# An antibody Fv against ribosomal protein L7/L12

The target was this sequence from Marispirochaeta 50S ribosomal protein L7/L12: MARAKSYYFIIDRLTPEKALLLKRGLLELSAVTDVKVDTRTSLAEVKATRKIEEDVKTACSLAGLELRTRIDRKDF

The starting Fv was: VH: EVQLVESGGGLVQPGGSLRLSCAASGFTSRLSYMHWVRQAPGKGLEWVSAILIIIGATYYADSVKGRFTISRDNSKNTLYLQMNSLRAEDTAVYYCAREIFSESSFPIGMDVWGQGTLVTVSS VL: DIQMTQSPSSLSASVGDRVTITCQASQDISKKLNWYQQKPGKAPKLLIYDATTLHTGVPSRFSGSGSGTDFTFTISSLQPEDIATYYCQQSYEHSLTFGQGTKVEIK

Co-folded model of the target and the binder:
């Protein structure tokens, strides 16, 4: 059983409304335990028990958002 | 230790142009904003412009939109502010500042500031 | 743009006094509010971010509270080195704005 890890993404075209849509969509996934989105910084943190990059890309597309890049720990 | 040093300030006539530089040294994260913030003599702080380093997105205060351009040279770790069509009300000390993101908190505010460079716009 | 209104514009207090500065946002900004200190001739210094979180190395006599539109900055026991101008700043939207500043002096 994998523990949840934080995955970080830069997501373009965020607005407060679209950020809420993204959060709701991602939290429906059983692997996702928490989502934090900051519209000013374009940064999203997704806590998940598996890799979820493709799910995030799909959720972004459905909300009219653009996934720009994943953030590695070295970027911090 | 991160240090920011501004340069390029001086006296310029209205309608003139000036380019400010901000040299960054020490640790620099791609997950950061770099900002220009100005302060007219005896007045408060006014945010001018920002660039989000990792994607290069730029933002401007309405008072400078169309006249000022923020940019960076990643190879030299240097931030620029190109100021065109300068007006008397642009007279201020210009600071560059870093706003970093961390895994535990993002953003954490402007935690590193330069010493400032004075721009005087006068006939 | 989000307008940030600080109150008072200046104050004078004795060493040891409790000092309170307020900041009101023109719209709900959640807890996206920072406080800065600026001593004469110096660059600003970050004291508090996210309304309540002390930046590293900031003395515990400084504190912040609030969310939404109404925020408070407090110095529990004013010290001589706290003579400065204090600014709030919203970090909710891309176009950042500062309050007008509050000048704090010793009687």
């Amino acid at each position: 059983m994998a523990r949840a890890k934080s995955y970080y993404f830069i997501i373009d075209r965020l607005t407060p409304e679209k950020a809420l849509l993204l959060k709701r969509g991602l939290l429906e996934l059983s692997a996702v335990t928490d989502v934090k989105v900051d519209t000013r910084t374009s940064l999203a943190e997704v806590k998940a028990t598996r890799k979820i990059e493709e799910d995030v890309k799909t959720a972004c597309s459905l909300a009219g958002l653009e996934l720009r890049t994943r953030i590695d720990r070295k970027d911090f | 230790e991160v240090q920011l040093v501004e340069s390029g300030g001086g006296l310029v006539q209205p309608g003139g142009s000036l380019r400010l530089s901000c040299a960054a040294s020490g640790f620099t994260s791609r997950l950061s904003y770099m900002h220009w913030v100005r302060q007219a003599p005896g007045k408060g702080l006014e945010w001018v412009s920002a660039i989000l380093i990792i994607i290069g997105a730029t933002y401007y205060a309405d008072s400078v939109k169309g006249r000022f351009t923020i940019s960076r040279d990643n190879s030299k770790n240097t931030l620029y502010l190109q100021m065109n069509s300068l007006r008397a009300e642009d007279t201020a000390v210009y600071y560059c500042a870093r706003e970093i993101f961390s895994e535990s908190s993002f953003p954490i505010g402007m935690d590193v500031w330069g010493q400032g460079t004075l721009v005087t716009v006068s006939s | 743009d989000i307008q940030m209104t600080q109150s008072p514009s200046s104050l004078s207090a004795s060493v040891g006094d409790r000092v309170t500065i307020t900041c009101q946002a023109s719209q709900d900004i959640s807890k996206k509010l920072n406080w800065y200190q600026q001593k004469p001739g110096k660059a600003p210094k970050l004291l508090i971010y996210d309304a309540t979180t002390l930046h590293t190395g900031v003395p515990s006599r400084f504190s912040g509270s609030g969310s939404g539109t109404d925020f408070t900055f407090t110095i529990s026991s004013l010290q001589p080195e706290d003579i400065a101008t204090y600014y709030c700043q919203q970090s909710y939207e891309h176009s950042l704005t500062f309050g007008q500043g509050t000048k704090v002096e010793i009687k």

The site spanned a strand surface bearing Tyr8, Ile10, Asp38 and Leu43, a loop with Arg40 and Thr41, and a stretch from Arg68 to the terminal Phe76. Antibody residues are marked heavy or light and numbered sequentially along each chain; unmarked residues are the target's.

All structures and binding effects here were predicted by a model, and none is an experimental finding. Each mutant was made from the best design so far, called the parent sequence, and compared with it.

## The heavy-chain loops

The first mutant changed heavy Tyr33 to Arg and heavy Ile55 to Val, and was far inferior by the score. In the parent sequence, the CDR-H1 tyrosine lay against Arg40 and Thr41 and hydrogen-bonded to the Arg40 backbone, while the CDR-H2 isoleucine covered Ile10. The mutant had no reliable predicted structure. A positive charge beside Arg40 may have been unfavorable, though the shorter valine could also have contributed.

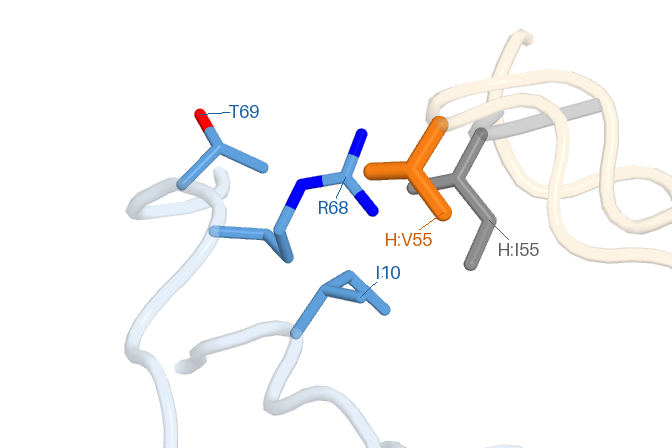
Heavy Ile55 to Val near Ile10, Arg68 and Thr69, with the old side chain gray, the new one orange and target residues blue. Dashes in these pictures mark polar contacts in a single prediction; only those that persist from model to model count as bonds in the text.

Changing heavy Leu31 to Lys and heavy Ser102 to Trp made binding much less likely, by the model. The leucine had nestled against Ile71, Asp75 and Phe76, whereas the serine only grazed Phe76. Again the model could not place the antibody with confidence. Either a charge in a largely nonpolar patch or a bulky ring beside Phe76 might explain that.

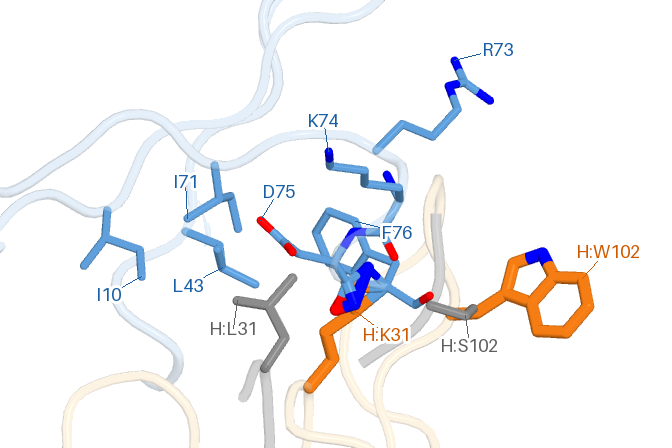
Heavy Leu31 to Lys and heavy Ser102 to Trp, with Ile71, Asp75 and Phe76.

Heavy Phe27 to Trp left the score about level. Neither ring made lasting contact with the target, which probably explains the indifference. Heavy Ile54 picked up a contact with Thr69, but the parent sequence stayed.

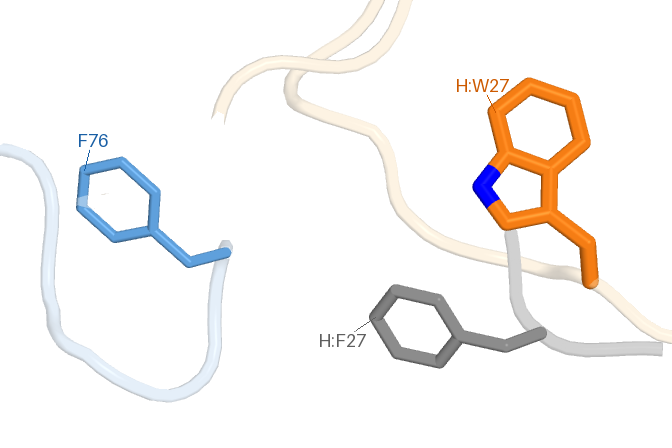
Heavy Phe27 to Trp, shown with Phe76.

With heavy Ser29 to Gly and heavy Pro107 to Leu, the mutant was about as likely to bind, by the model, and was not kept. Glycine gave up the serine's hydrogen bond to the Asp75 backbone. In CDR-H3, leucine retained the proline's contact with Thr41 and also reached Arg40, while light Ser91 lost its backbone hydrogen bond to Arg40. Gains and losses may have cancelled.

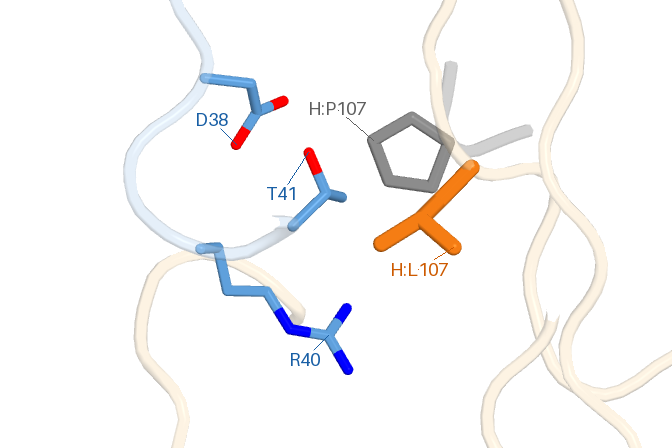
Heavy Pro107 to Leu beside Asp38, Arg40 and Thr41.

## Around the Arg40 loop

Light Tyr92 to Gln together with light His94 to Asn was superior by the score and became the parent sequence. Both positions lie in CDR-L3. The tyrosine had only brushed Pro16, Thr39 and Arg40, and glutamine just skimmed Arg40. Asparagine preserved the histidine's packing and its hydrogen bond to the Arg40 backbone, and added a bond to the side chain. Elsewhere, heavy Phe101 gained Phe76, and light Ser91 lost its bond to Arg40. An amide oxygen is a good partner for arginine, but the two changes were not separated.

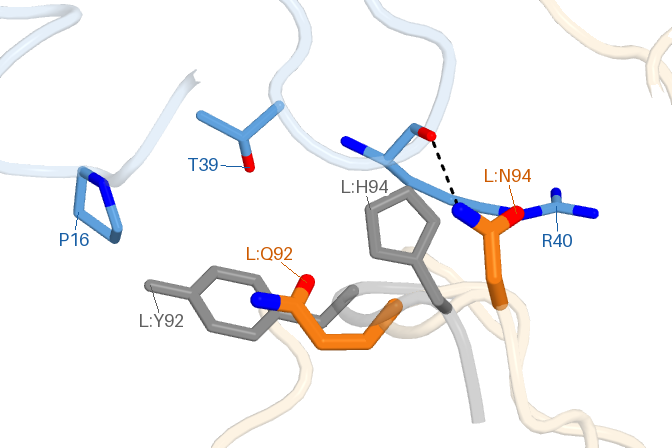
Light His94 to Asn and light Tyr92 to Gln, with Pro16, Thr39 and Arg40.

The model rated heavy Tyr33 to Asp plus light Asn94 to Arg far less likely to bind. Both original residues had touched Arg40 and hydrogen-bonded to its backbone, and no dependable complex emerged without them. Aspartate might seem a natural partner for arginine, but it removed the ring's broad surface, while the light-chain change brought in a like charge.

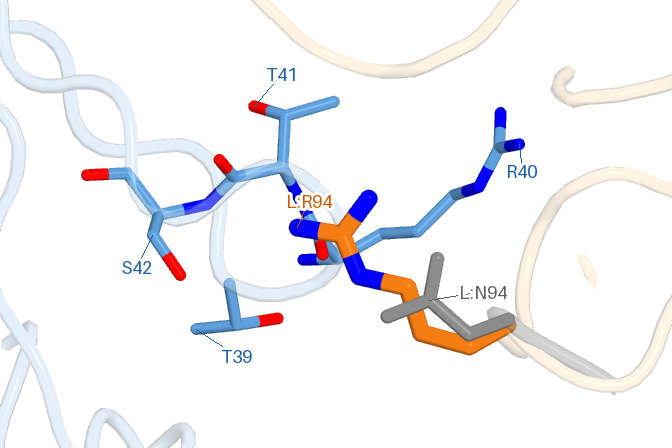
Light Asn94 to Arg, laid onto the parent sequence's pose, near Thr39, Arg40, Thr41 and Ser42.

Heavy Leu31 to Phe with heavy Tyr33 to Ser came out inferior by the score. Phenylalanine touched Ile71 and Asp75, where leucine in this parent sequence had touched Asp75 and Phe76. Serine held none of the tyrosine's contacts with Arg40 and Thr41, presumably being too short. Heavy Leu52 now met Thr41, heavy Glu103 leaned on Arg73 and light Ser91 recovered its bond to Arg40, apparently without making up the loss.

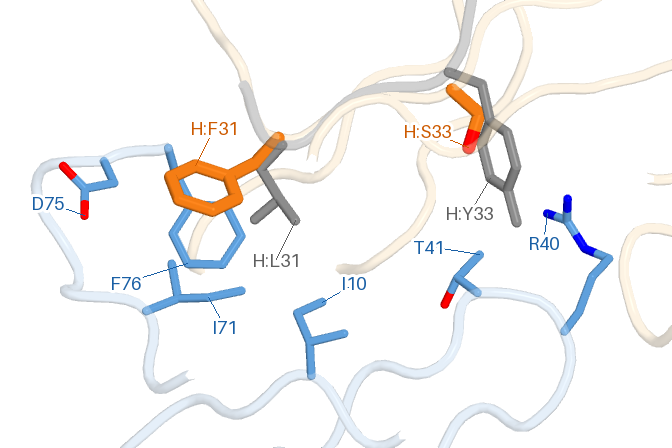
Heavy Leu31 to Phe and heavy Tyr33 to Ser, with Arg40, Thr41, Ile71, Asp75 and Phe76.

## CDR-H3 and its neighbors

Heavy Phe101 to Leu made little difference to the score and was dropped. The ring had spanned Thr41, Leu43 and Phe76, while leucine reached only Thr41. A smaller hydrophobic side chain evidently sufficed in this background.

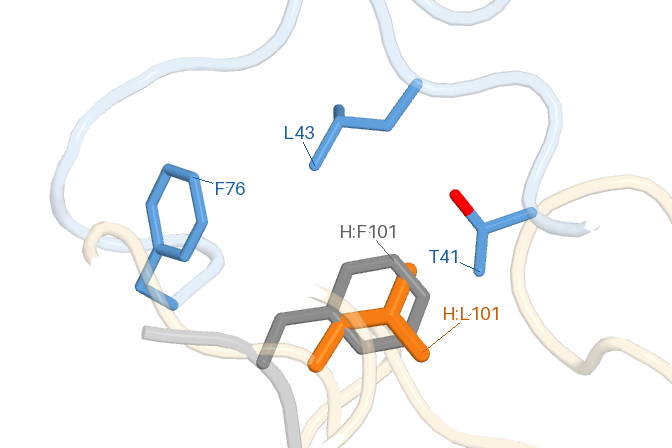
Heavy Phe101 to Leu, with Thr41, Leu43 and Phe76.

Heavy Ile100 to Lys and heavy Glu103 to Pro gave a mutant more likely to bind, by the model, and both were carried forward. Neither residue at heavy 100 steadily touched the target. Glutamate had formed a salt bridge with Arg73 and contacted Phe76; proline instead sat against Tyr8, Arg73 and Phe76. Meanwhile, the heavy Arg30 salt bridge to Asp75, the heavy Tyr33 contact with Thr41 and the light Asn94 bond to the Arg40 backbone disappeared. Proline may have stiffened the loop and suited the aromatic surroundings, although an indirect effect of the lysine could not be excluded.

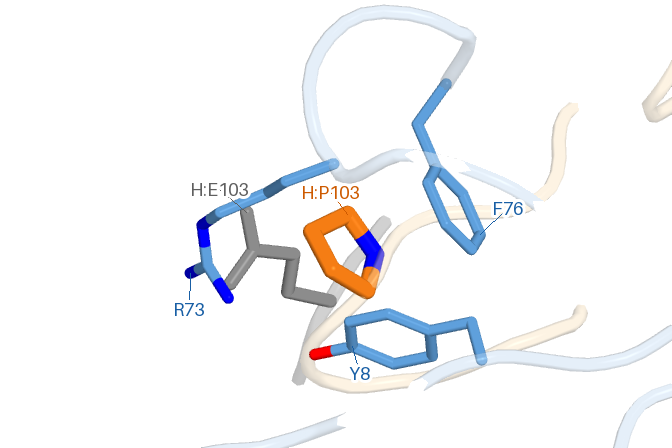
Heavy Glu103 to Pro among Tyr8, Arg73 and Phe76.

Binding looked no more or less likely to the model after heavy Ser102 to Glu, so serine stayed. Both side chains merely grazed Phe76, and the new charge found no partner. Light Asn94 regained hydrogen bonds to Arg40 and heavy Tyr33 regained Thr41, but heavy Leu31 lost Ile71, heavy Pro103 lost Tyr8 and light Leu96 lost Arg40.

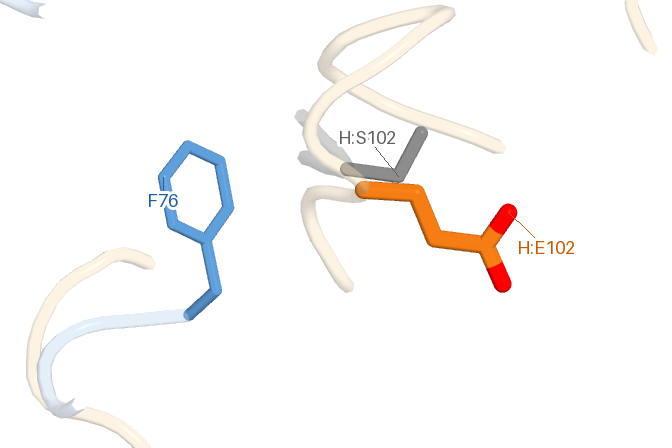
Heavy Ser102 to Glu next to Phe76.

The mutant combining heavy His35 to Gln and heavy Ser105 to Glu was inferior by the score. Glutamine, like histidine, only skirted Arg40. Serine had brushed Lys36, yet glutamate formed no steady contact with it. Heavy Ile55 came off Ile10 and light Leu96 off Arg40, while heavy Ile54 and light Asn94 gained contacts with Ile71 and Arg40, respectively. These shifts did not clearly explain the result.

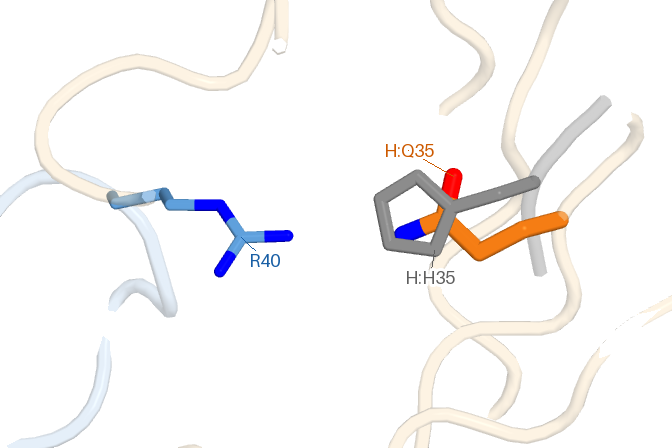
Heavy His35 to Gln, shown with Arg40.

## From Arg40 across to Asp75

Light Asn94 to Trp, made alone, was superior by the score and became the parent sequence. By this stage asparagine had only a glancing contact with Arg40. Tryptophan lay against it and hydrogen-bonded to its backbone, plausibly because an indole offers both a flat face for arginine and an NH donor. Heavy Tyr33 let go of Arg40 and now engaged Thr41, and heavy Ile54 loosened from Ile10. Farther away, heavy Arg30 recovered its salt bridge with Asp75, and heavy Leu31 gained Leu43 and a backbone-to-backbone hydrogen bond with Asp75.

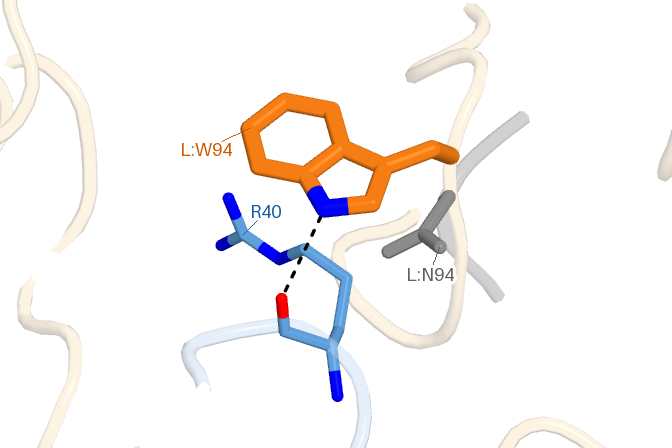
Light Asn94 to Trp beside Arg40.

Heavy Ile54 to Met with heavy Phe101 to Gly was much less likely to bind, by the model. Methionine settled on Ile71 and Asp75, which isoleucine had only brushed. Glycine, however, lost the ring's packing on Thr41, Leu43 and Phe76. Heavy Arg30 gained a backbone bond to Asp75, but heavy Leu31 slipped off Leu43 and Asp75, and heavy Pro103 off Arg73. Since leucine had been tolerated at heavy 101, the trouble may have been removing the side chain entirely and loosening the loop, though methionine was not tested alone.

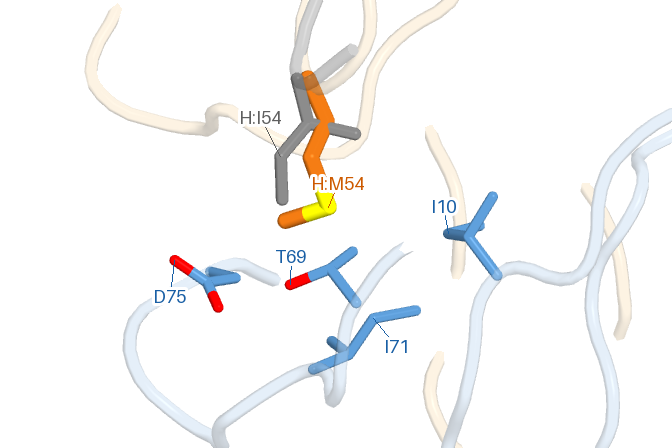
Heavy Ile54 to Met near Ile10, Thr69, Ile71 and Asp75.

Heavy Pro107 to Leu returned alongside the reversion light Gln92 to Tyr, and the score put this mutant far below the parent sequence. Local contacts hardly moved: leucine still touched Thr41, and tyrosine, like glutamine, only skimmed Arg40. Yet heavy Leu31 lost Leu43 and its backbone bond to Asp75, and heavy Pro103 lost a backbone hydrogen bond to Tyr8. The same leucine and tyrosine had coexisted in an earlier, neutral mutant, so their cost seemed to depend on the surrounding sequence.

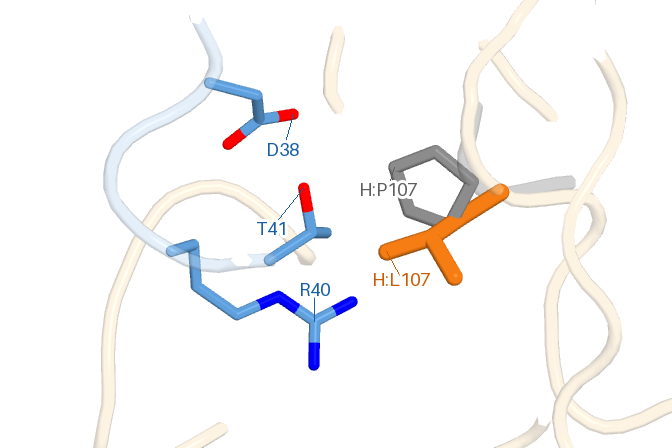
Heavy Pro107 to Leu, with Asp38, Arg40 and Thr41.

Heavy Tyr33 to Arg, paired this time with heavy Phe101 to Met, was far inferior by the score. Arginine reproduced the tyrosine's packing and hydrogen bond at Thr41, and methionine still reached Thr41, Leu43 and Phe76. Heavy Leu31 traded Leu43 for Ile10, heavy Phe106 gained Tyr8, and heavy Pro103 lost its bond to Tyr8. The contacts alone did not account for so large a drop. Repulsion from Arg40, or two flexible chains replacing rigid rings, may have contributed.

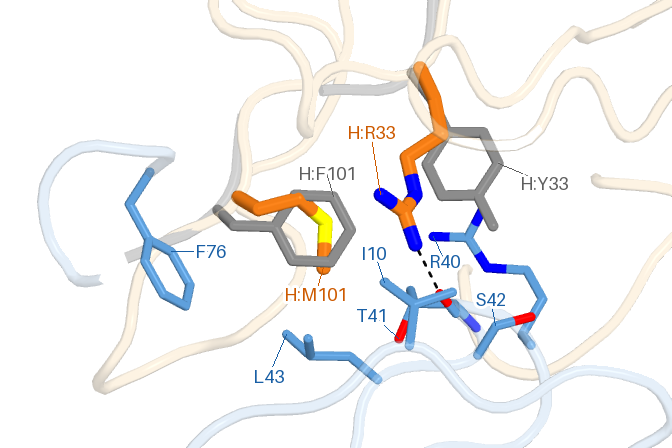
Heavy Phe101 to Met and heavy Tyr33 to Arg, with Arg40, Thr41, Leu43 and Phe76.

## The whole interface

The best design carried heavy Lys100 and Pro103 with light Gln92 and Trp94. It was far superior to the start by the score, and its interface was confidently predicted.

Its sequence was: VH: EVQLVESGGGLVQPGGSLRLSCAASGFTSRLSYMHWVRQAPGKGLEWVSAILIIIGATYYADSVKGRFTISRDNSKNTLYLQMNSLRAEDTAVYYCAREKFSPSSFPIGMDVWGQGTLVTVSS VL: DIQMTQSPSSLSASVGDRVTITCQASQDISKKLNWYQQKPGKAPKLLIYDATTLHTGVPSRFSGSGSGTDFTFTISSLQPEDIATYYCQQSQEWSLTFGQGTKVEIK

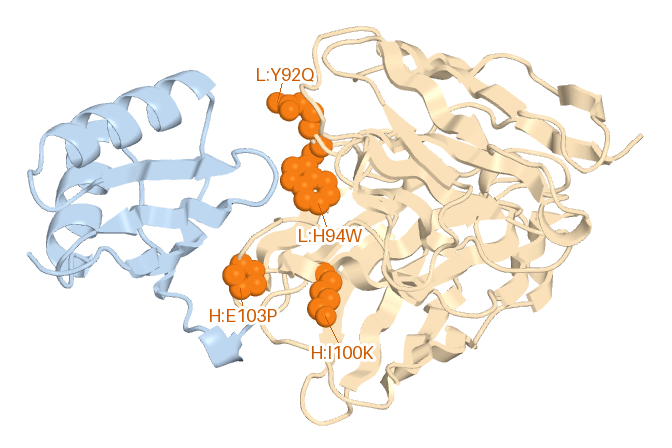
The final complex, with the target pale blue, the antibody pale orange and side chains differing from the start as orange spheres.

The predictions favored surrounding Arg40 with a ring at light 94, an acid at heavy 99, a hydrogen-bonding serine at light 91 and a nonpolar leucine at light 96. Of these, only the tryptophan was supported by a change made alone. The flanking salt bridges, light Lys32 to Asp38 and heavy Arg30 to Asp75, were present in the final model but never directly tested.

Across Thr41, Leu43, Ile71 and Phe76, the model favored hydrophobic cover: leucine at heavy 31, phenylalanine or leucine at heavy 101, and tyrosine at heavy 33, whose hydroxyl could also reach the target backbone. Proline suited heavy 103 and 107, and aliphatic residues at heavy 52 and 55 covered Ile10. Heavy 27 and 102 tolerated a change without benefit.

The predictions argued against replacing heavy Tyr33, stripping the side chain from heavy 101, or adding positive charge beside Arg40 or at heavy 31, though each of those warnings came from mutants with paired changes.